The target was the PIN domain nuclease of a toxin-antitoxin system from Pseudomonadota: MRLLLDTHCFLWLNGQPEKLGAVSLNACRNPENPLFLSLISLWEIQIKHQLGKLDLKVPWQQMLNVQQAQNDLRILPVSLTHIVQLGQLPMHHGDPFDRMLIAQAQFEGMALVTADAAMGPYDVEVIW

The starting antibody Fv, numbered sequentially along each chain, was: VH: EVQLVESGGGVVQPGRSLRLSCAASGFTFSNYYMHWVRQAPGKGPEWVAVIYGNVPFGHSADSVKGRFTISRDNSFNTLYLQMNSLGPEDTAVYYCARPKPPAGKSGSPNNAAFWGQGTLVTVSS VL: QSVLTQPPSVSGAPGQRVTISCTGSSSNIGAGEYVHWYQQLPGRAPKLLIFDNKKRPSGVPDRFSGSKSGTSASLAITGLQTEDEAYYYCQSRDRENDVLVFGGGTKVTVL

The two are predicted to dock like this:
Amino acid sequence: MRLLLDTHCFLWLNGQPEKLGAVSLNACRNPENPLFLSLISLWEIQIKHQLGKLDLKVPWQQMLNVQQAQNDLRILPVSLTHIVQLGQLPMHHGDPFDRMLIAQAQFEGMALVTADAAMGPYDVEVIW
Amino acid sequence: EVQLVESGGGVVQPGRSLRLSCAASGFTFSNYYMHWVRQAPGKGPEWVAVIYGNVPFGHSADSVKGRFTISRDNSFNTLYLQMNSLGPEDTAVYYCARPKPPAGKSGSPNNAAFWGQGTLVTVSS
Amino acid sequence: QSVLTQPPSVSGAPGQRVTISCTGSSSNIGAGEYVHWYQQLPGRAPKLLIFDNKKRPSGVPDRFSGSKSGTSASLAITGLQTEDEAYYYCQSRDRENDVLVFGGGTKVTVL
């Protein structure tokens, strides 16, 4: 199963893996499940860090290197097809980062790793 | 029941053009990305092009880029392939194909869950 | 012209197990892309047999199974039957070029 981390789950996987729960953590560490992080999540982290809304104990670039080594984490770029998919998404809420992740997960056939109940109205597979 | 019916194939000389059609029924056509896939005699399938549901966007294989144009008419549930500058290498059975999920739903559209019967295009002198 | 490599043929007796390999690269299967399998009976269009590495569409018997490892995938047919004599194709996606890629096909012969 191909997995797409939401932004918080990526941060937790690096620093607070106990917050993921056993199901999510086992899925992320299973080598049969290719693990992805969207560039959108890195953009969100960068913005929030610069605004003082997110305190990082280490640079996010180091977090990527660790997760690539430990879990074969792969970066998912944003493509034109992901943006086209976004345009077909129902308007259930307004978070642009979440909406792009949902569109990417739909087009790519990925399950989202997230605890966020706001994902419930969308037709997307969720692991939690 | 999903049905896809291709038409417009035939025998043509090199350098000529053909337009293929695919009539779709049994599903909401505008909700689906659609593919053209071809299969030369004795060979495996080769993907040709994709077009998106309700937006005027798609792309094609390098082997046909600039010569083939995919289009659709959602009012008539019809997919098209305009083929220009045909050569012998374009000889194949041409299939329209629908992916498993509709656009905006969970699941990858990067497959061909339903295929038409195909229409044969033969390019020979 | 086929991006994915399959053996040209495999054979088995009725009731036996056969496997069909599908070898890709780091730009498709090795990039974490799904593998799909199609069955093509003589004179017919291909039919989806396995999707997303190992899932079976409704109506496909459980004697067909798929697996994937690294840059390769495999289709297994157990309890081989005479109606399984067909061509089998694997398919994936080249992520960098955003195109679908197919194998050249494997003919299964039932002895």

All structures and binding outcomes here came from computer prediction, not measurement.

Let's begin with VL E33L and VL R95L. E33 had formed a salt bridge with target R2, and R95 with target E108, though each also sat near a like charge. Against the parent, this mutant's predicted binding was judged far worse. It had no reliable pose, but leucine cannot pair with a charge, so losing either bridge might have mattered.

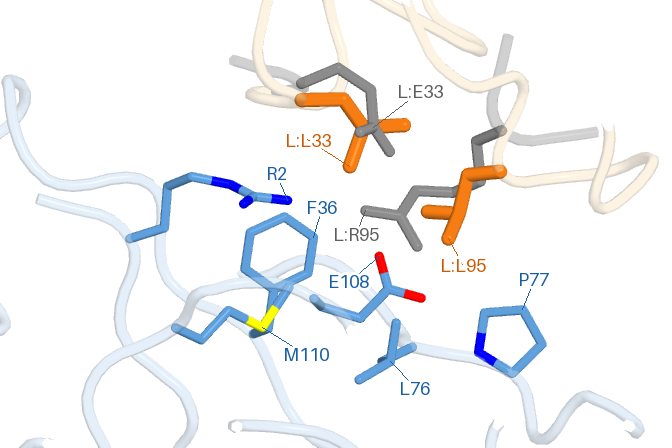
VL E33L and R95L near target R2 and E108, with old side chains gray, new ones orange and target residues blue. In every panel, a dashed line is a polar contact in that particular model; the description keeps to bonds found in a majority of the models.

Next, from the same parent, came VH F57Y and VH P109L. F57 had rested on target L80, and P109 on target F107. The thing to know is that these mutations greatly weakened the predicted interaction. The model could not place the mutant confidently. Perhaps the hydroxyl suited a greasy patch poorly, or CDR-H3 needed proline's stiffness.

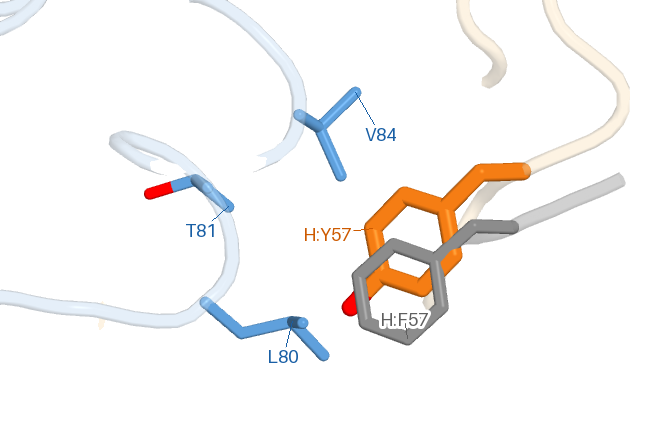
VH F57Y beside target L80, T81 and V84.

VH N110W was paired with VL G32D. N110 had only grazed target F107, while G32's backbone hydrogen-bonded to target R2. According to the prediction, the mutant was worse at holding the target. W110 packed against F107, and D32 met target P34 and bridged to target R74. But CDR-L1 lost its backbone bonds to R2 and R74, which probably outweighed those gains.

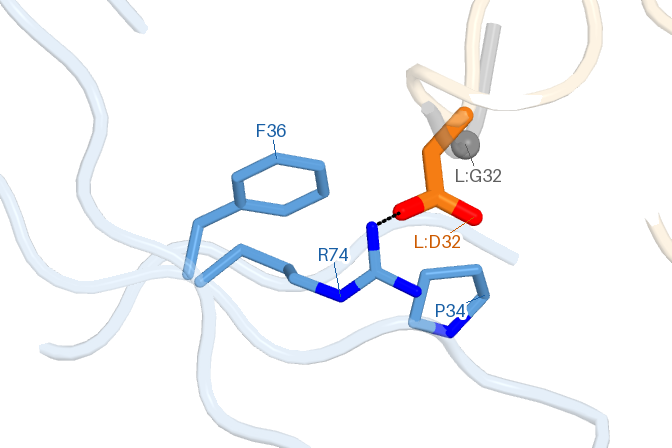
VL G32D among target P34, F36 and R74.

Then came VH Y33R with VL E33G. Y33 had hydrogen-bonded to target Q85 and leaned on target F107; E33 was target R2's partner. Under these mutations, the modelled interface became much weaker. No dependable pose emerged, and removing either the ring or the acid could have been responsible.

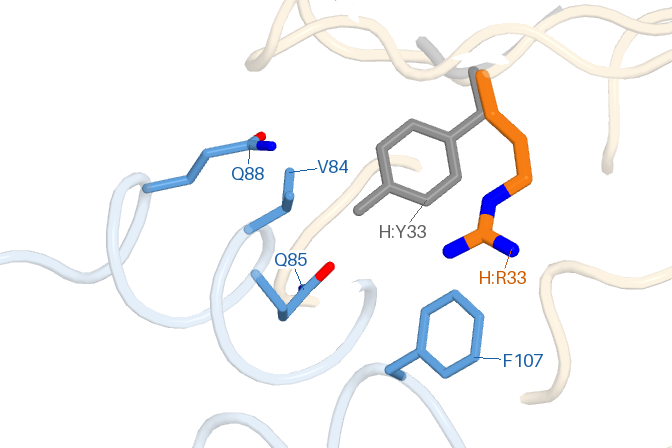
VH Y33R, overlaid on the parent's pose, near target Q85 and F107.

VH S108T changed a serine that brushed target Q106 through G109, and VL E33K reversed the charge facing target R2. Compared with the parent, binding was predicted to be far worse. The pose was uncertain, though repulsion between lysine and R2 seemed a plausible cause.

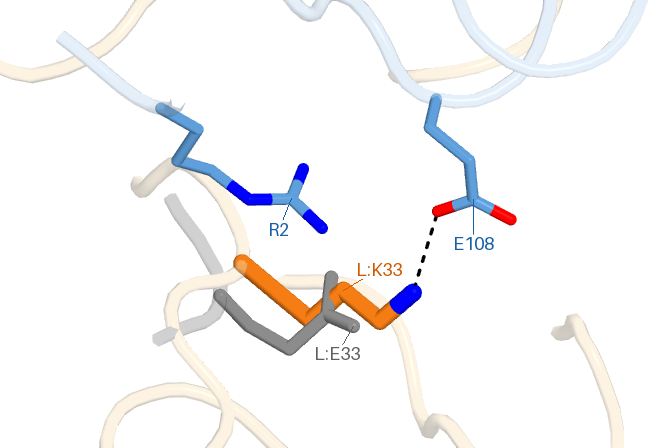
VL E33K with target R2 and E108.

Now consider VH Y52R and VH S106H. Y52 had covered target T81 and V84, and S106 lay against target D123, bonded backbone to backbone. These mutations sharply weakened the computed interaction and left no trustworthy pose. Arginine may have been a poor cover for that largely nonpolar helical surface, although the histidine could also have contributed.

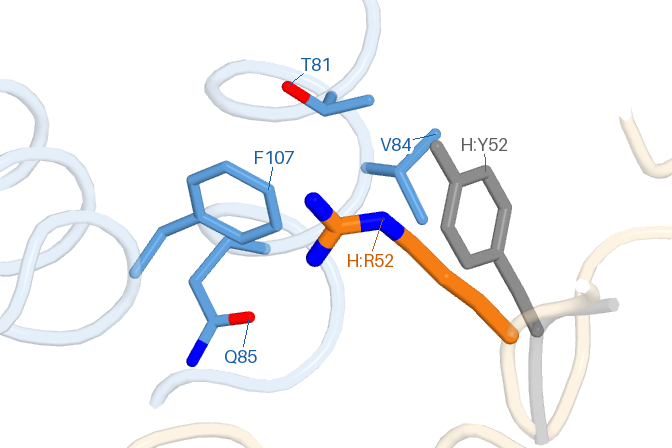
VH Y52R, overlaid on the parent's pose, near target T81 and V84.

VH K105A shortened a side chain lying on target D123, and VL E33D shortened the acid paired with target R2. The prediction made this mutant about as good at holding the target, and the parent stayed. D33 kept the salt bridge. A105 made little contact, while VH S108 and N110 gained bonds to target F107's backbone. At VL 33, charge apparently mattered more than length.

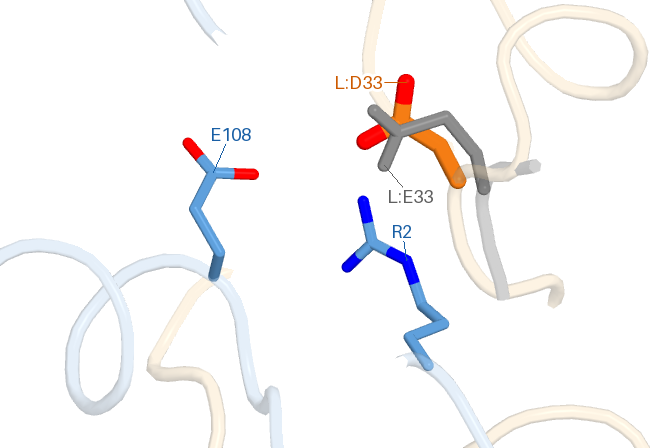
VL E33D with target R2 and E108.

VH Y33F removed the hydroxyl bonded to target Q85, and VL A31M altered a residue whose backbone bonded to target R74. The modelled interface became neither clearly stronger nor weaker, so neither mutation was kept. F33 still packed on target F107, and VH F57 reached target V84, but the Q85 bond and the backbone bonds to R74 disappeared. The ring seemed more valuable than its hydroxyl.

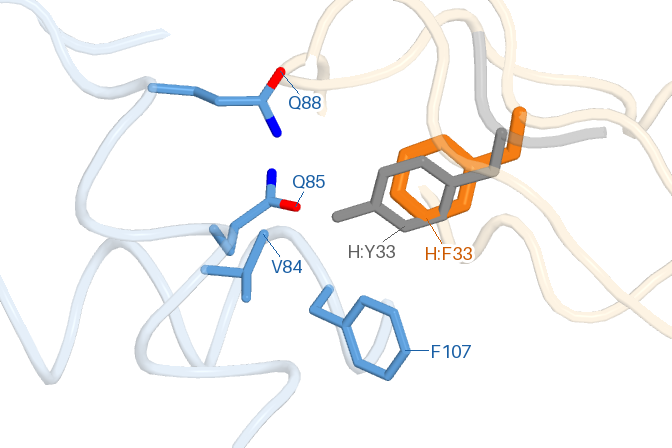
VH Y33F near target Q85 and F107.

The next mutant combined VH Y52N, at the contact with target T81 and V84, and VL E33Y, at the bridge to target R2. Its predicted binding was judged far below the parent's. Without a credible pose, the loss of a broad packing surface and the loss of the negative charge both remained suspects.

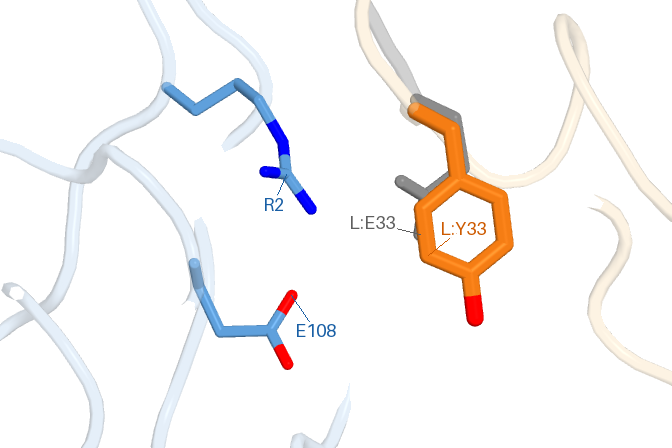
VL E33Y, overlaid on the parent's pose, with target R2 and E108.

VH Y33K replaced the ring touching target Q85 and F107, and VH N110L changed a residue at F107's edge. Together they weakened the predicted interaction. Both new side chains merely skimmed F107, and the Q85 bond vanished, as did CDR-H3 contacts with target Q106 and D123. A flexible lysine probably could not replace aromatic packing.

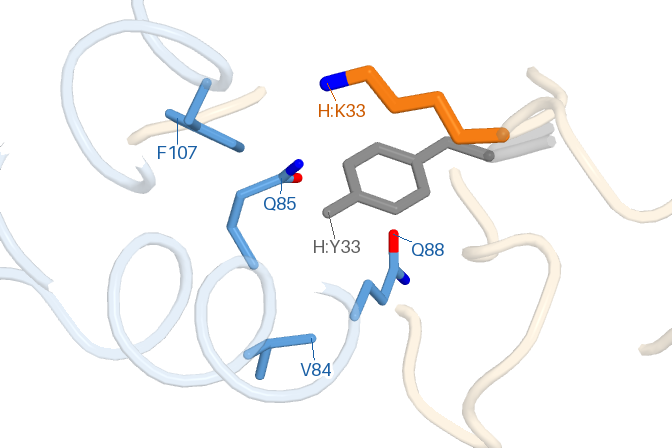
VH Y33K near target Q85 and F107.

Within CDR-H3, VH K105G removed the side chain on target D123, and VH S108V replaced the serine skirting target Q106 through G109. According to the prediction, this mutant held the target far less well. No convincing pose was available to explain why. Glycine may have loosened the loop, or valine, branched like the earlier threonine, may have crowded position 108.

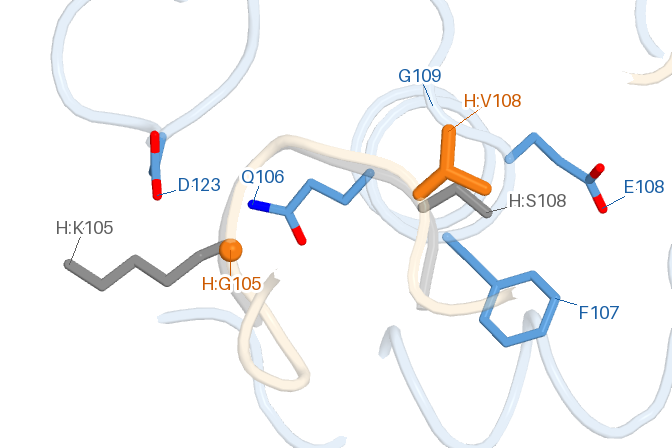
VH K105G and S108V near target Q106, F107, E108 and D123.

In CDR-L3 came VL R95F and VL D98E. R95 had bridged to target E108 while sitting near the positive target R2, and D98 had scarcely reached target T81. Under these mutations, the modelled interface became stronger, and the mutant became the parent. F95 settled against target F36, L76 and P77, and the longer E98 hydrogen-bonded to T81. Hydrophobic packing and relief of repulsion probably repaid the lost bridge, though the mutations were not tested separately.

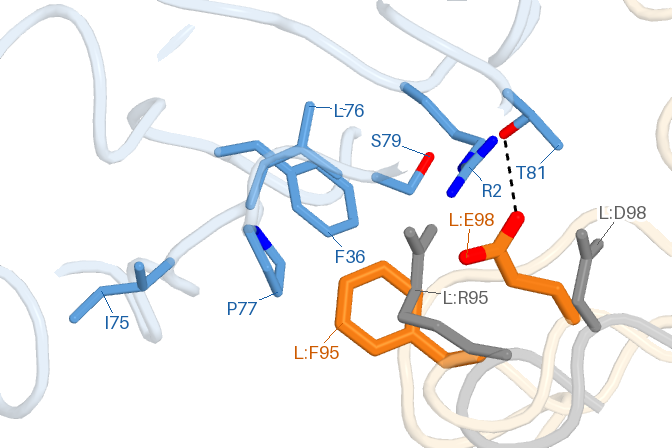
VL R95F and D98E with target F36, L76, P77 and T81.

On that parent, VH S106W was combined with VL A31M. S106 had touched target D123 and V124, while A31 now barely met target F36 and R74. Predicted binding was judged better, and both mutations were carried forward. W106 packed on target Q106 and D123, keeping a backbone bond to D123, and M31 lay against R74. The added surface probably helped, but since A31M had appeared in a neutral mutant, its share was unclear.

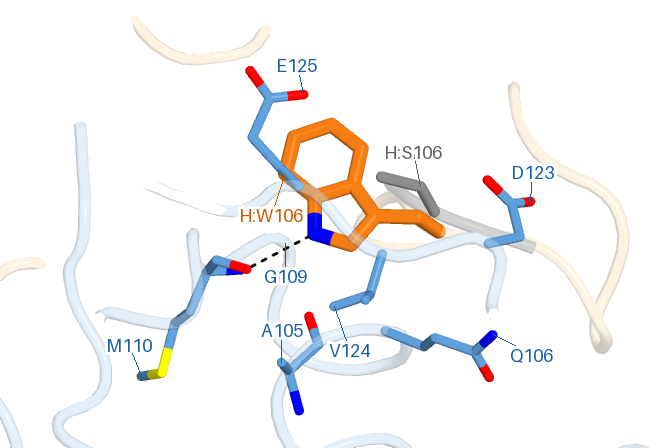
VH S106W near target Q106, D123 and V124.

VH F57I and VH W106Y followed. F57 had been touching target L80 and V84, and W106 target Q106 and D123. This pair strengthened the predicted interaction, giving a new parent. I57 retained only L80. Y106 nestled among target A105, G109, M110 and D123 through E125, and hydrogen-bonded to the G109 and M110 backbones. A slimmer ring with a polar tip seemed to suit this site, although isoleucine may also have helped.

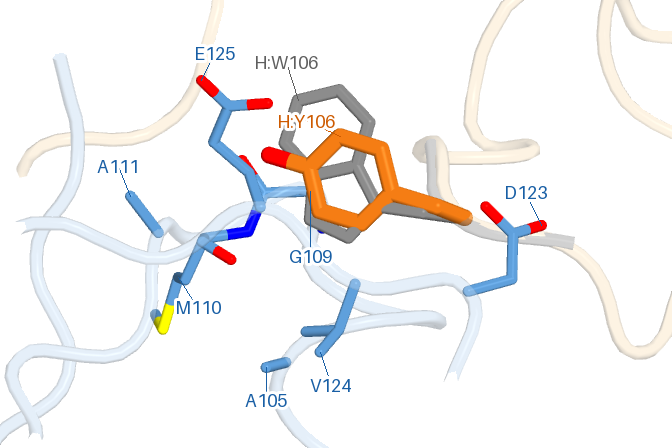
VH W106Y among target A105, G109, M110, D123, V124 and E125.

VH Y33W enlarged the ring at target Q85 and F107, while VH Y106W changed the residue bonded to target G109 and M110. The prediction made this mutant worse at holding the target. W33 packed on target T81 and F107 but lacked the Q85 bond, and VH V55 left target V84. W106 kept the M110 bond but lost the G109 bond and its contact with target A105. Either larger ring may have fitted less well.

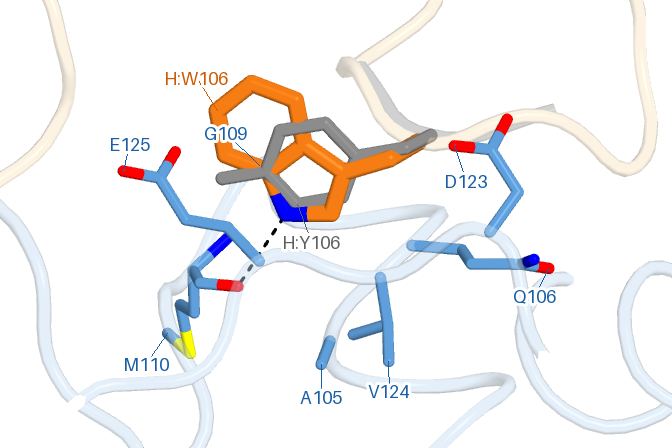
VH Y106W near target Q106, G109, M110 and D123.

VH P109K was tried with VL Y34H. P109 had sat on target F107, and Y34 had packed on target R2 and G109, bonding to G109's backbone. The modelled interface became weaker, so the parent stayed. K109 still touched F107 and bonded to target Q106's backbone, but H34 retained only R2. Histidine was probably too short to reach G109, and losing proline may have relaxed CDR-H3.

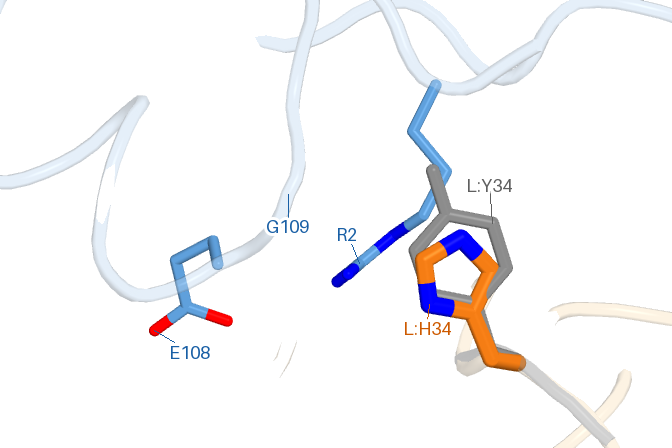
VL Y34H near target R2, E108 and G109.

The best design therefore carried VH F57I and S106Y with VL A31M, R95F and D98E. It was predicted to bind far better than the start, with a confidently modelled interface: VH: EVQLVESGGGVVQPGRSLRLSCAASGFTFSNYYMHWVRQAPGKGPEWVAVIYGNVPIGHSADSVKGRFTISRDNSFNTLYLQMNSLGPEDTAVYYCARPKPPAGKYGSPNNAAFWGQGTLVTVSS VL: QSVLTQPPSVSGAPGQRVTISCTGSSSNIGMGEYVHWYQQLPGRAPKLLIFDNKKRPSGVPDRFSGSKSGTSASLAITGLQTEDEAYYYCQSRDFENEVLVFGGGTKVTVL

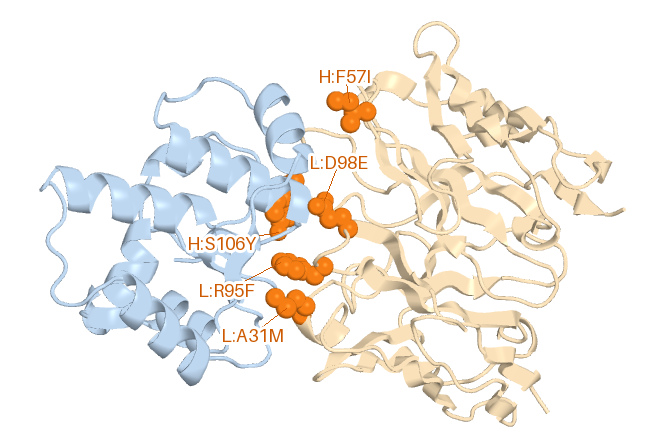
The final complex, with target pale blue, binder pale orange and side chains differing from the start as orange spheres.

So what does this target want? The predictions favored an acid at VL 33 facing target R2, tyrosine at VL 34 reaching target G109, and phenylalanine at VL 95 on target F36, L76 and P77, with VL R93 still pairing with target E108. In VH, they favored tyrosine at 106, bonding to the target's G109 and M110 backbones, and tyrosine or phenylalanine at 33 against target F107, alongside P109. VH Y52 and I57 covered the target helix at L80, T81 and V84.

Mutants fared worse in the predictions when they removed the acid at VL 33, put positive charges at VH 33 or 52, branched the side chain at VH 108, or replaced VH P109 or VL G32. Because every mutation came with a partner, these remained inferences, with the acid facing R2 the best supported.